# Nanobody substitutions against a Halogranum zinc finger protein

Our target is the small CPxCG-related zinc finger protein from Halogranum.

Target sequence: MKVKYRVTNPESPEPDYEAVETVPCCQECLDAWERETFTFEAGVDLDTDESVAIVCVRAYERTDEGEFESALPMYYCPFCGTGILCVEVDD

Starting nanobody, numbered sequentially: QVQLVETGGGLVQPGGSLRLSCTASGFTFPVFLTTWYRQAPGKQRELVAVIFFGGGRTNYTDSVRGRFTISRDNTKNMVYLQMNSLKPEDTAVYYCNVNGSDSWGQGTQVTVSS

Co-folded model of the target and the binder:
């Protein structure tokens, strides 16, 4: 899976990322992306302090008060095993 | 070496305030999510608050909403939990966690007692 993205609010202390094009590796990957099962998150490499983009799977923690949205990092497509690549684009 | 360090706990009177800090180091993957949990004696660890680093998106359990604020200082890679209007039922060991990992620190004790 290849995700082309743009940084939104680049001057913010909490920048965010927008996926502008997704090249799916399989039909299940495409379906998961379209249903928002996959999320696109901004993270930080703690060694370099660089901002990085991460594809995640949407997750929930069940509590007595309901469900809490969470996410798990994903490095390979869970359906076909193809690696995930995130590429920043100018536009 | 993976480390999670929680600081800022203490003994406080009801209605008081504390600010907890979470420092993470040694992780080989990018961190995008920090969660605060707490565990009272004889109870399971329960979720308190979460922050996603993109856009500073946050959520809270109903028992702390409006009283606790989770925040991040990206210049220091630190995450805070500001706890106001503390109640005796907030007494617990507080833990932070990153990315839903299975790594845990020692936690920091918060005791609210008159």
């Amino acid at each position: 899976m290849k995700v082309k993205y743009r940084v939104t609010n680049p001057e913010s202390p909490e920048p965010d990322y927008e996926a502008v094009e997704t090249v799916p590796c399989c039909q299940e990957c495409l379906d998961a992306w379209e249903r928002e099962t996959f999320t696109f998150e901004a993270g930080v490499d703690l060694d370099t302090d660089e901002s990085v983009a991460i594809v995640c799977v949407r997750a929930y923690e069940r509590t007595d008060e309901g469900e809490f949205e969470s996410a798990l990092p994903m490095y390979y497509c869970p359906f076909c095993g193809t690696g995930i690549l995130c590429v920043e684009v100018d536009d | 070496q993976v480390q999670l360090v929680e600081t800022g706990g203490g003994l406080v009177q009801p209605g008081g305030s504390l600010r907890l800090s979470c420092t993470a180091s040694g992780f080989t993957f990018p961190v995008f999510l920090t969660t605060w949990y707490r565990q009272a004696p004889g109870k399971q660890r329960e979720l308190v608050a979460v922050i996603f680093f993109g856009g500073g998106r946050t959520n809270y359990t109903d028992s702390v909403r409006g009283r606790f604020t989770i925040s991040r200082d990206n210049t220091k890679n630190m995450v805070y939990l500001q706890m106001n209007s503390l109640k005796p039922e907030d007494t617990a060991v507080y833990y932070c966690n990153v990315n839903g990992s299975d790594s845990w620190g020692q936690g920091t004790q918060v005791t609210v007692s008159s």

All the structures and binding effects here come from computation rather than measurement.

## F52I/F53M

Bottom line on F52I/F53M: much poorer predicted binding. In the binder's CDR2, F52 rests against target E41 and S70, while F53 only grazes the surface. With both rings gone, no reliable pose emerges, so our starting nanobody remains the working design.

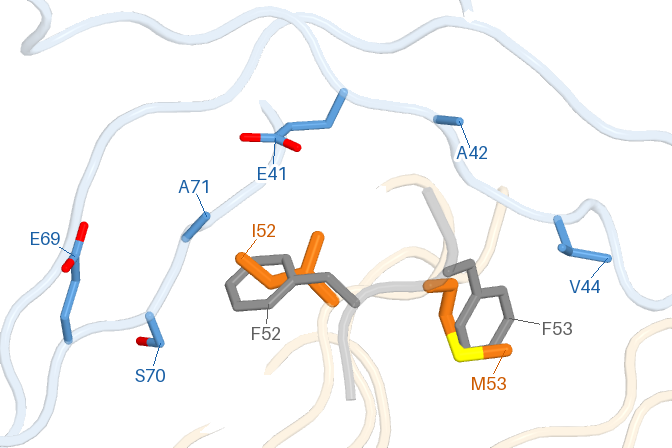
F52I/F53M near target E41, A42 and S70, with old side chains gray, new ones orange and target residues blue. Only one of the repeated predictions is pictured each time, with dashes for its possible hydrogen bonds; a bond that most other predictions lack is treated as absent in the text.

## F32D/F52I

Incorporating F32D/F52I is expected to reduce affinity sharply. F32, in CDR1, sits against a largely nonpolar target patch including I54, C56, A71, L72 and P73. Aspartate would plausibly be costly to bury there, but the pose is uncertain and the binder also loses its F52 ring.

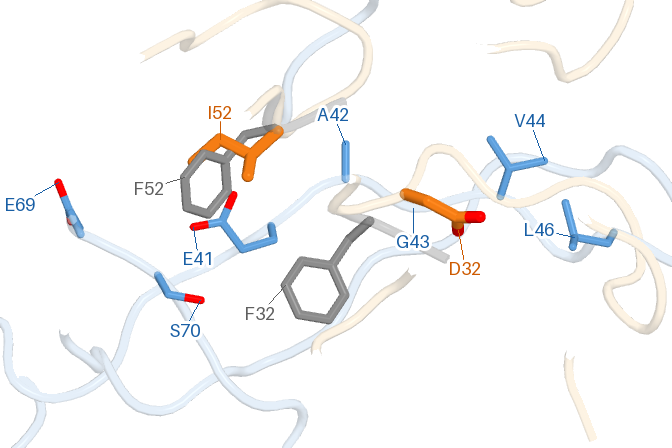
F32D/F52I overlaid on the earlier pose, near target E41, V44 and S70.

## L33Q/N59Y

Variant L33Q/N59Y gives a large predicted affinity loss. The binder's L33, in CDR1, brushes target S70 and A71, and its N59, in CDR2, leans on target F68. We get no dependable complex, and the old contacts do not explain why.

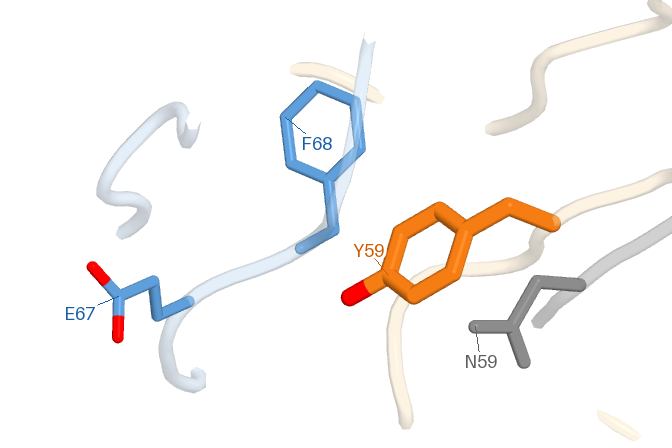
N59Y beside target E67 and F68.

## F27Y/P30Y

For F27Y/P30Y, the bottom line is far weaker predicted binding. In CDR1, F27 meets target L46, and P30 meets target V52 and I54. The variant cannot be placed confidently; perhaps tyrosine crowds these hydrophobic contacts, or the loop needs proline's rigidity.

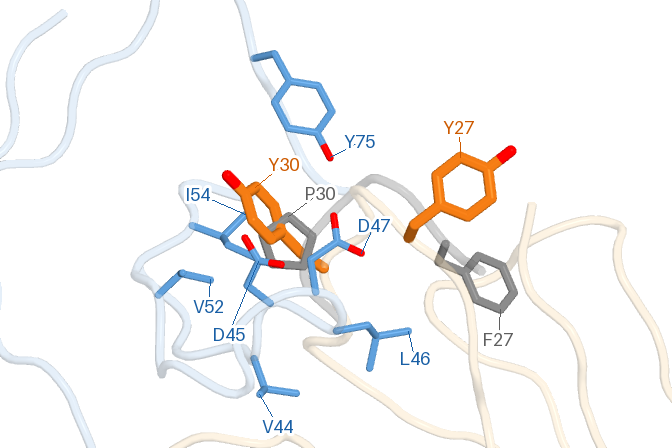
F27Y/P30Y near target L46, V52 and I54.

## F29W/R57L

Incorporating F29W/R57L should greatly reduce affinity, the prediction says. F29, in CDR1, just skims target Y75, while R57, in CDR2, forms a salt bridge with target E41. Leucine cannot supply that charge, though without a trustworthy pose we cannot exclude trouble from the bulky tryptophan.

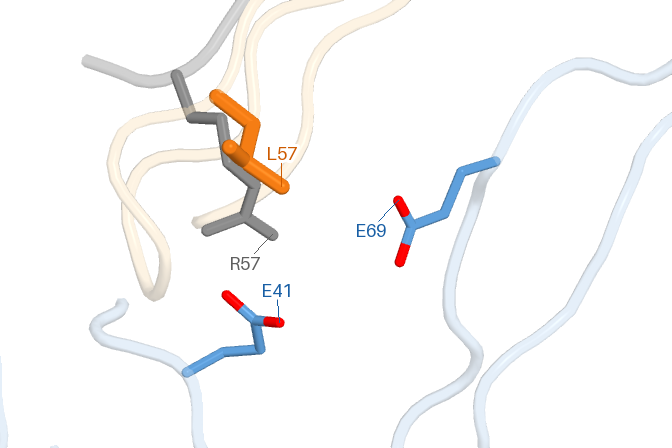
R57L overlaid on the earlier pose, near target E41 and E69.

## P30E/G55L

Variant P30E/G55L shows a steep predicted affinity loss, and its placement is unresolved. Glutamate would bring charge toward target V52 and I54. Leucine restricts CDR2 where glycine makes a backbone hydrogen bond with target E14. Either could matter.

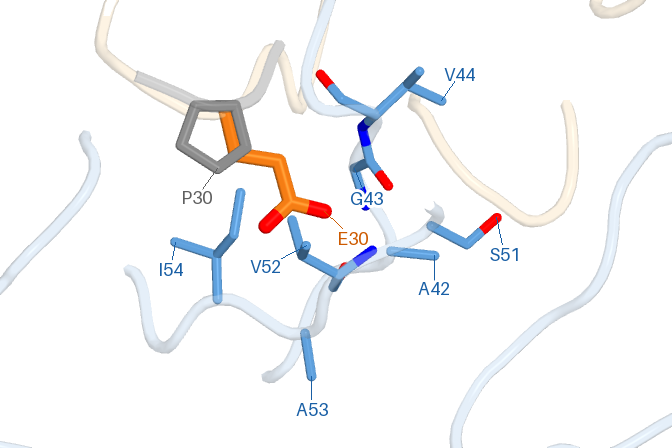
P30E overlaid on the earlier pose, near target V44, V52 and I54.

## F32L/G55D

Bottom line on F32L/G55D: poorer predicted binding, though the drop is less severe. Leucine keeps binder position 32 hydrophobic but may cover target I54 and P73 less well, and aspartate adds negative charge near target E14. Again, the pose is uncertain.

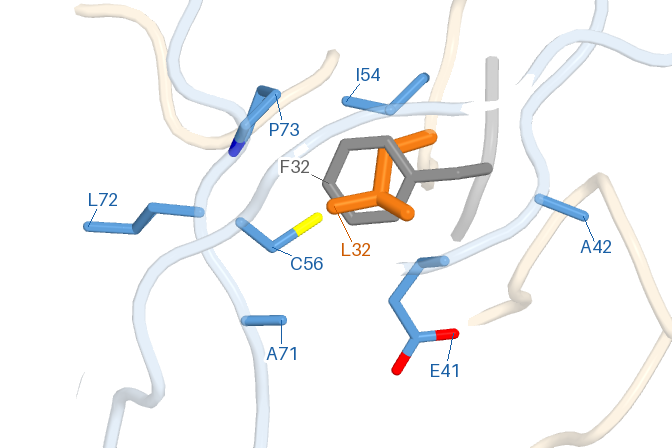
F32L among target I54, C56, A71, L72 and P73.

## P30E/G55A

Incorporating P30E/G55A is predicted to cut affinity heavily, leaving no convincing pose. Even with a small side chain at binder position 55, the loss recurs. That casts suspicion on the shared glutamate near target V52 and I54, without isolating it.

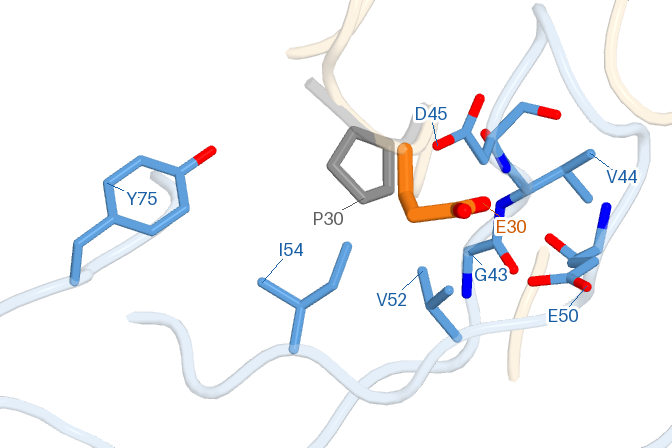
P30E overlaid on the earlier pose, near target V52, I54 and Y75.

## G54L/G100N

Variant G54L/G100N gives a large predicted affinity gain. Both binder glycines offered little contact. Now L54, in CDR2, nestles against target Y17, E41 and A42, and N100, in CDR3, reaches target L72. The binder's F29 also settles onto target I54, P73 and Y75, while its F32 leaves target E41. Filling unused space probably helps, although we cannot divide the credit. This becomes the working design.

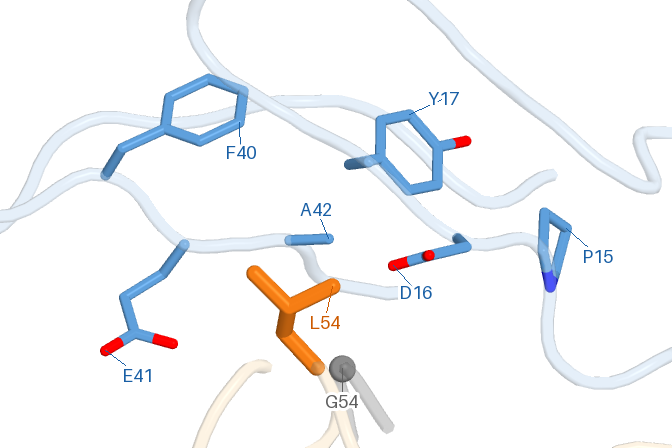
G54L near target Y17, E41 and A42.

## F29V/L54F

The bottom line for F29V/L54F is much weaker predicted binding, with no reliable pose. Valine may be too short to span target I54, P73 and Y75, and phenylalanine may be too bulky beside target Y17 and A42.

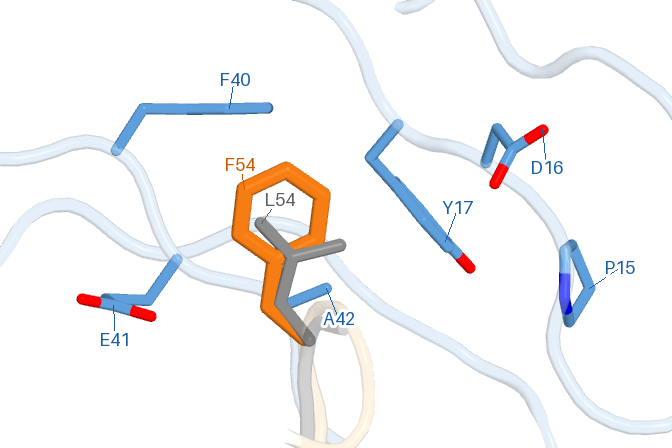
L54F near target Y17, F40, E41 and A42.

## F52V/N59D

Incorporating F52V/N59D is expected to lower affinity substantially. Valine removes the ring lying across target E41, E69 and S70, while aspartate puts a negative charge by target F68, in an already acidic region. Both seem unhelpful, but the new contacts are uncertain.

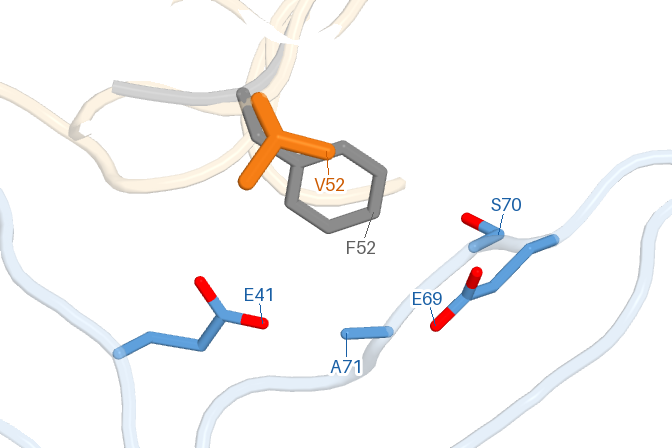
F52V overlaid on the earlier pose, near target E41, E69 and S70.

## F29Y/R57S

Variant F29Y/R57S brings a large predicted affinity loss and no dependable pose. Tyrosine retains the ring that meets target I54, P73 and Y75, adding a hydroxyl. Serine gives up the binder's salt bridges, now to both target E41 and E69.

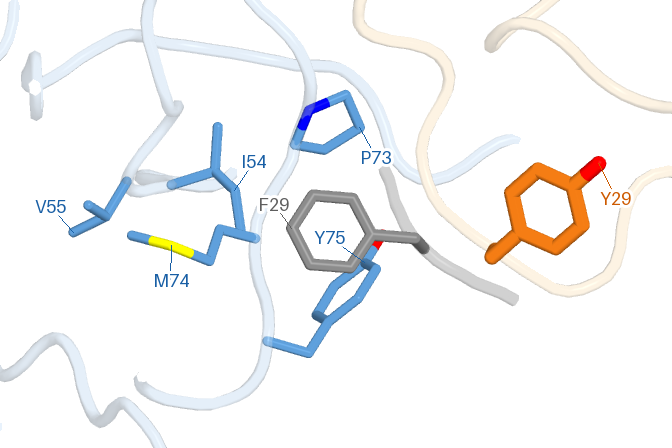
F29Y near target I54, P73 and Y75.

## L54A/N59G

Bottom line on L54A/N59G: far poorer predicted binding. Here we can follow the contacts. Alanine keeps target A42 but loses Y17 and E41, and glycine lets go of target F68. New contacts elsewhere, including a hydrogen bond from binder N100 to target S70, apparently cannot compensate.

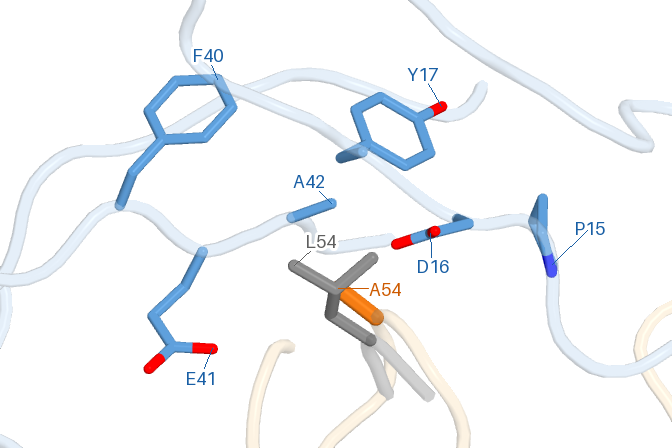
L54A near target Y17, E41 and A42.

## F29Y/F53Y

Incorporating F29Y/F53Y is predicted to boost affinity. The binder's Y29 keeps the old ring contacts, adds target M74, and hydrogen bonds to the backbone of target V55 and M74. Its Y53 covers target A42, G43 and S51, as phenylalanine did. Binder N100 also gains hydrogen bonds to target S70 and A71.

The hydroxyl at 29 is an attractive explanation, though it is not isolated. Since F29Y also appeared alongside R57S, that earlier loss now points toward the missing arginine. We carry both tyrosines into the working design.

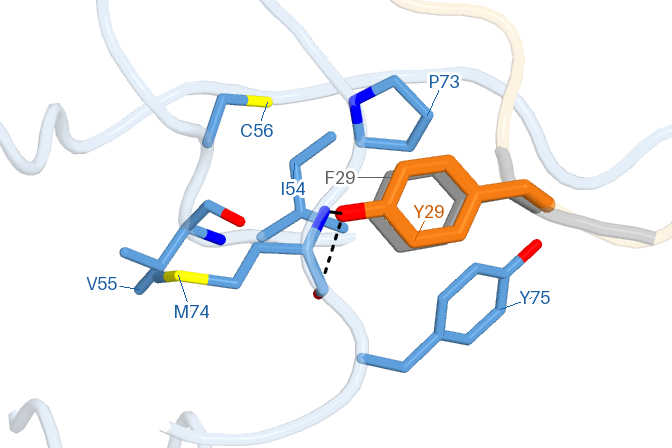
F29Y near target I54, V55, P73, M74 and Y75.

## L54N/G55Q

Variant L54N/G55Q yields a predicted affinity gain. Asparagine, about leucine's size, still contacts target Y17, E41 and A42, and adds a hydrogen bond to the Y17 backbone. Binder G55 had no steady partner by now; Q55 bonds backbone to backbone with target P15 and also hydrogen bonds to target D16.

Neutral amides seem to suit this polar edge, even though some hydrogen bonds disappear elsewhere, including binder N77's to target D49. Both substitutions join the working design.

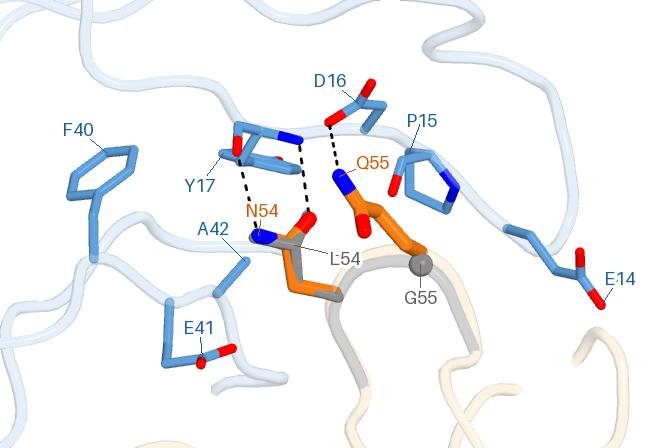
L54N/G55Q near target P15, D16, Y17 and A42.

## Y29L/F32N

For Y29L/F32N, the bottom line is much poorer predicted binding. Leucine retains only target Y75 and cannot make tyrosine's hydrogen bonds. Asparagine keeps target I54 and bonds to E41, but abandons C56, A71, L72 and P73. A new polar contact seems a poor trade for this aromatic packing.

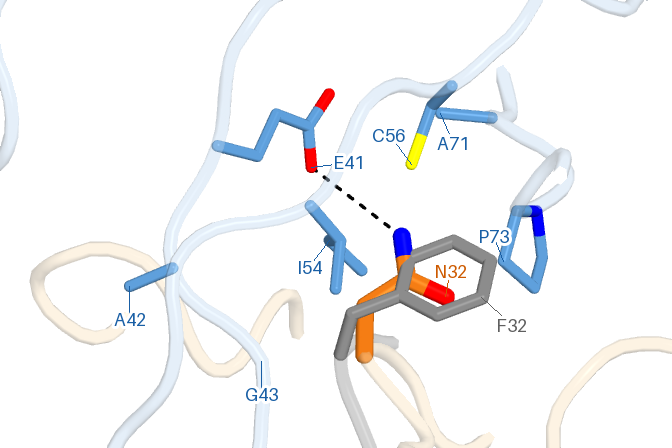
F32N near target E41, I54, C56 and P73.

## G26T/Y29V

Incorporating G26T/Y29V is expected to reduce affinity greatly. In CDR1, position 26 merely shifts from grazing target L46 to grazing D47. Valine at 29 holds only target Y75, losing the other packing and the backbone bonds, which makes it the likelier cause.

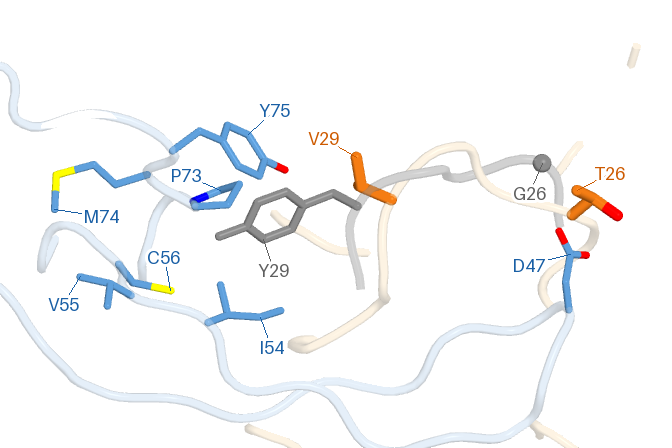
G26T/Y29V near target D47, I54, P73 and Y75.

## Y29L/N54S

Variant Y29L/N54S shows a large predicted affinity loss. Leucine again reaches only target Y75. Serine keeps target A42 and hydrogen bonds to D16, but loses Y17 and E41, and binder Q55 loses its backbone bond to target P15. Both shorter side chains may contribute, and the working design stands.

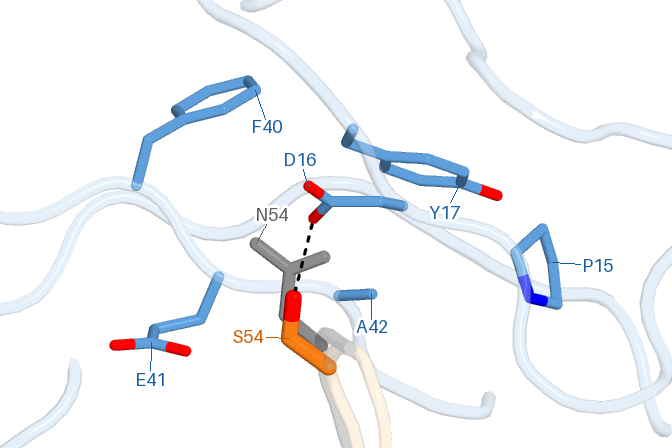
N54S near target D16, Y17 and A42.

## What this target wants

Our best design carries F29Y/F53Y/G54N/G55Q/G100N. It has a confidently modelled interface and far stronger predicted binding than the start.

Final sequence: QVQLVETGGGLVQPGGSLRLSCTASGFTYPVFLTTWYRQAPGKQRELVAVIFYNQGRTNYTDSVRGRFTISRDNTKNMVYLQMNSLKPEDTAVYYCNVNNSDSWGQGTQVTVSS

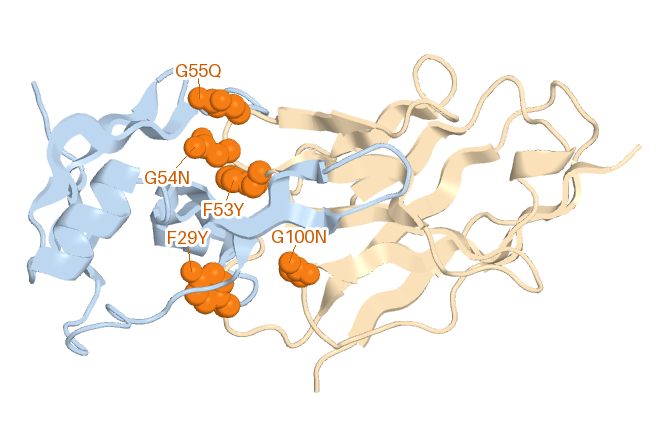
The whole final complex, with the target pale blue, the binder pale orange and side chains that differ from the start as orange spheres.

Because substitutions came in pairs, these preferences are inferences. In CDR1, the predictions favor aromatic coverage of the target's hydrophobic patch around I54 and P73: tyrosine at 29, whose hydroxyl can reach the target backbone, and phenylalanine at 32. They favor keeping binder P30 against target V52 and I54, beside binder V31's backbone bond to target V44.

In CDR2, they favor rings at 52 and 53, and arginine at 57 to pair with target E41. Position 54 appears to need a medium-sized side chain that reaches target Y17, with N54 and Q55 together faring best. The binder's N59 and framework L47 cover target F68, framework Y37 bonds to target E61, and N100 in CDR3 engages target S70 and L72.

The predictions argue against trading the interface rings for smaller side chains, removing the arginine, making position 54 very small or bulky, and adding acidic residues at 30, 32, 55 or 59 against this already acidic target.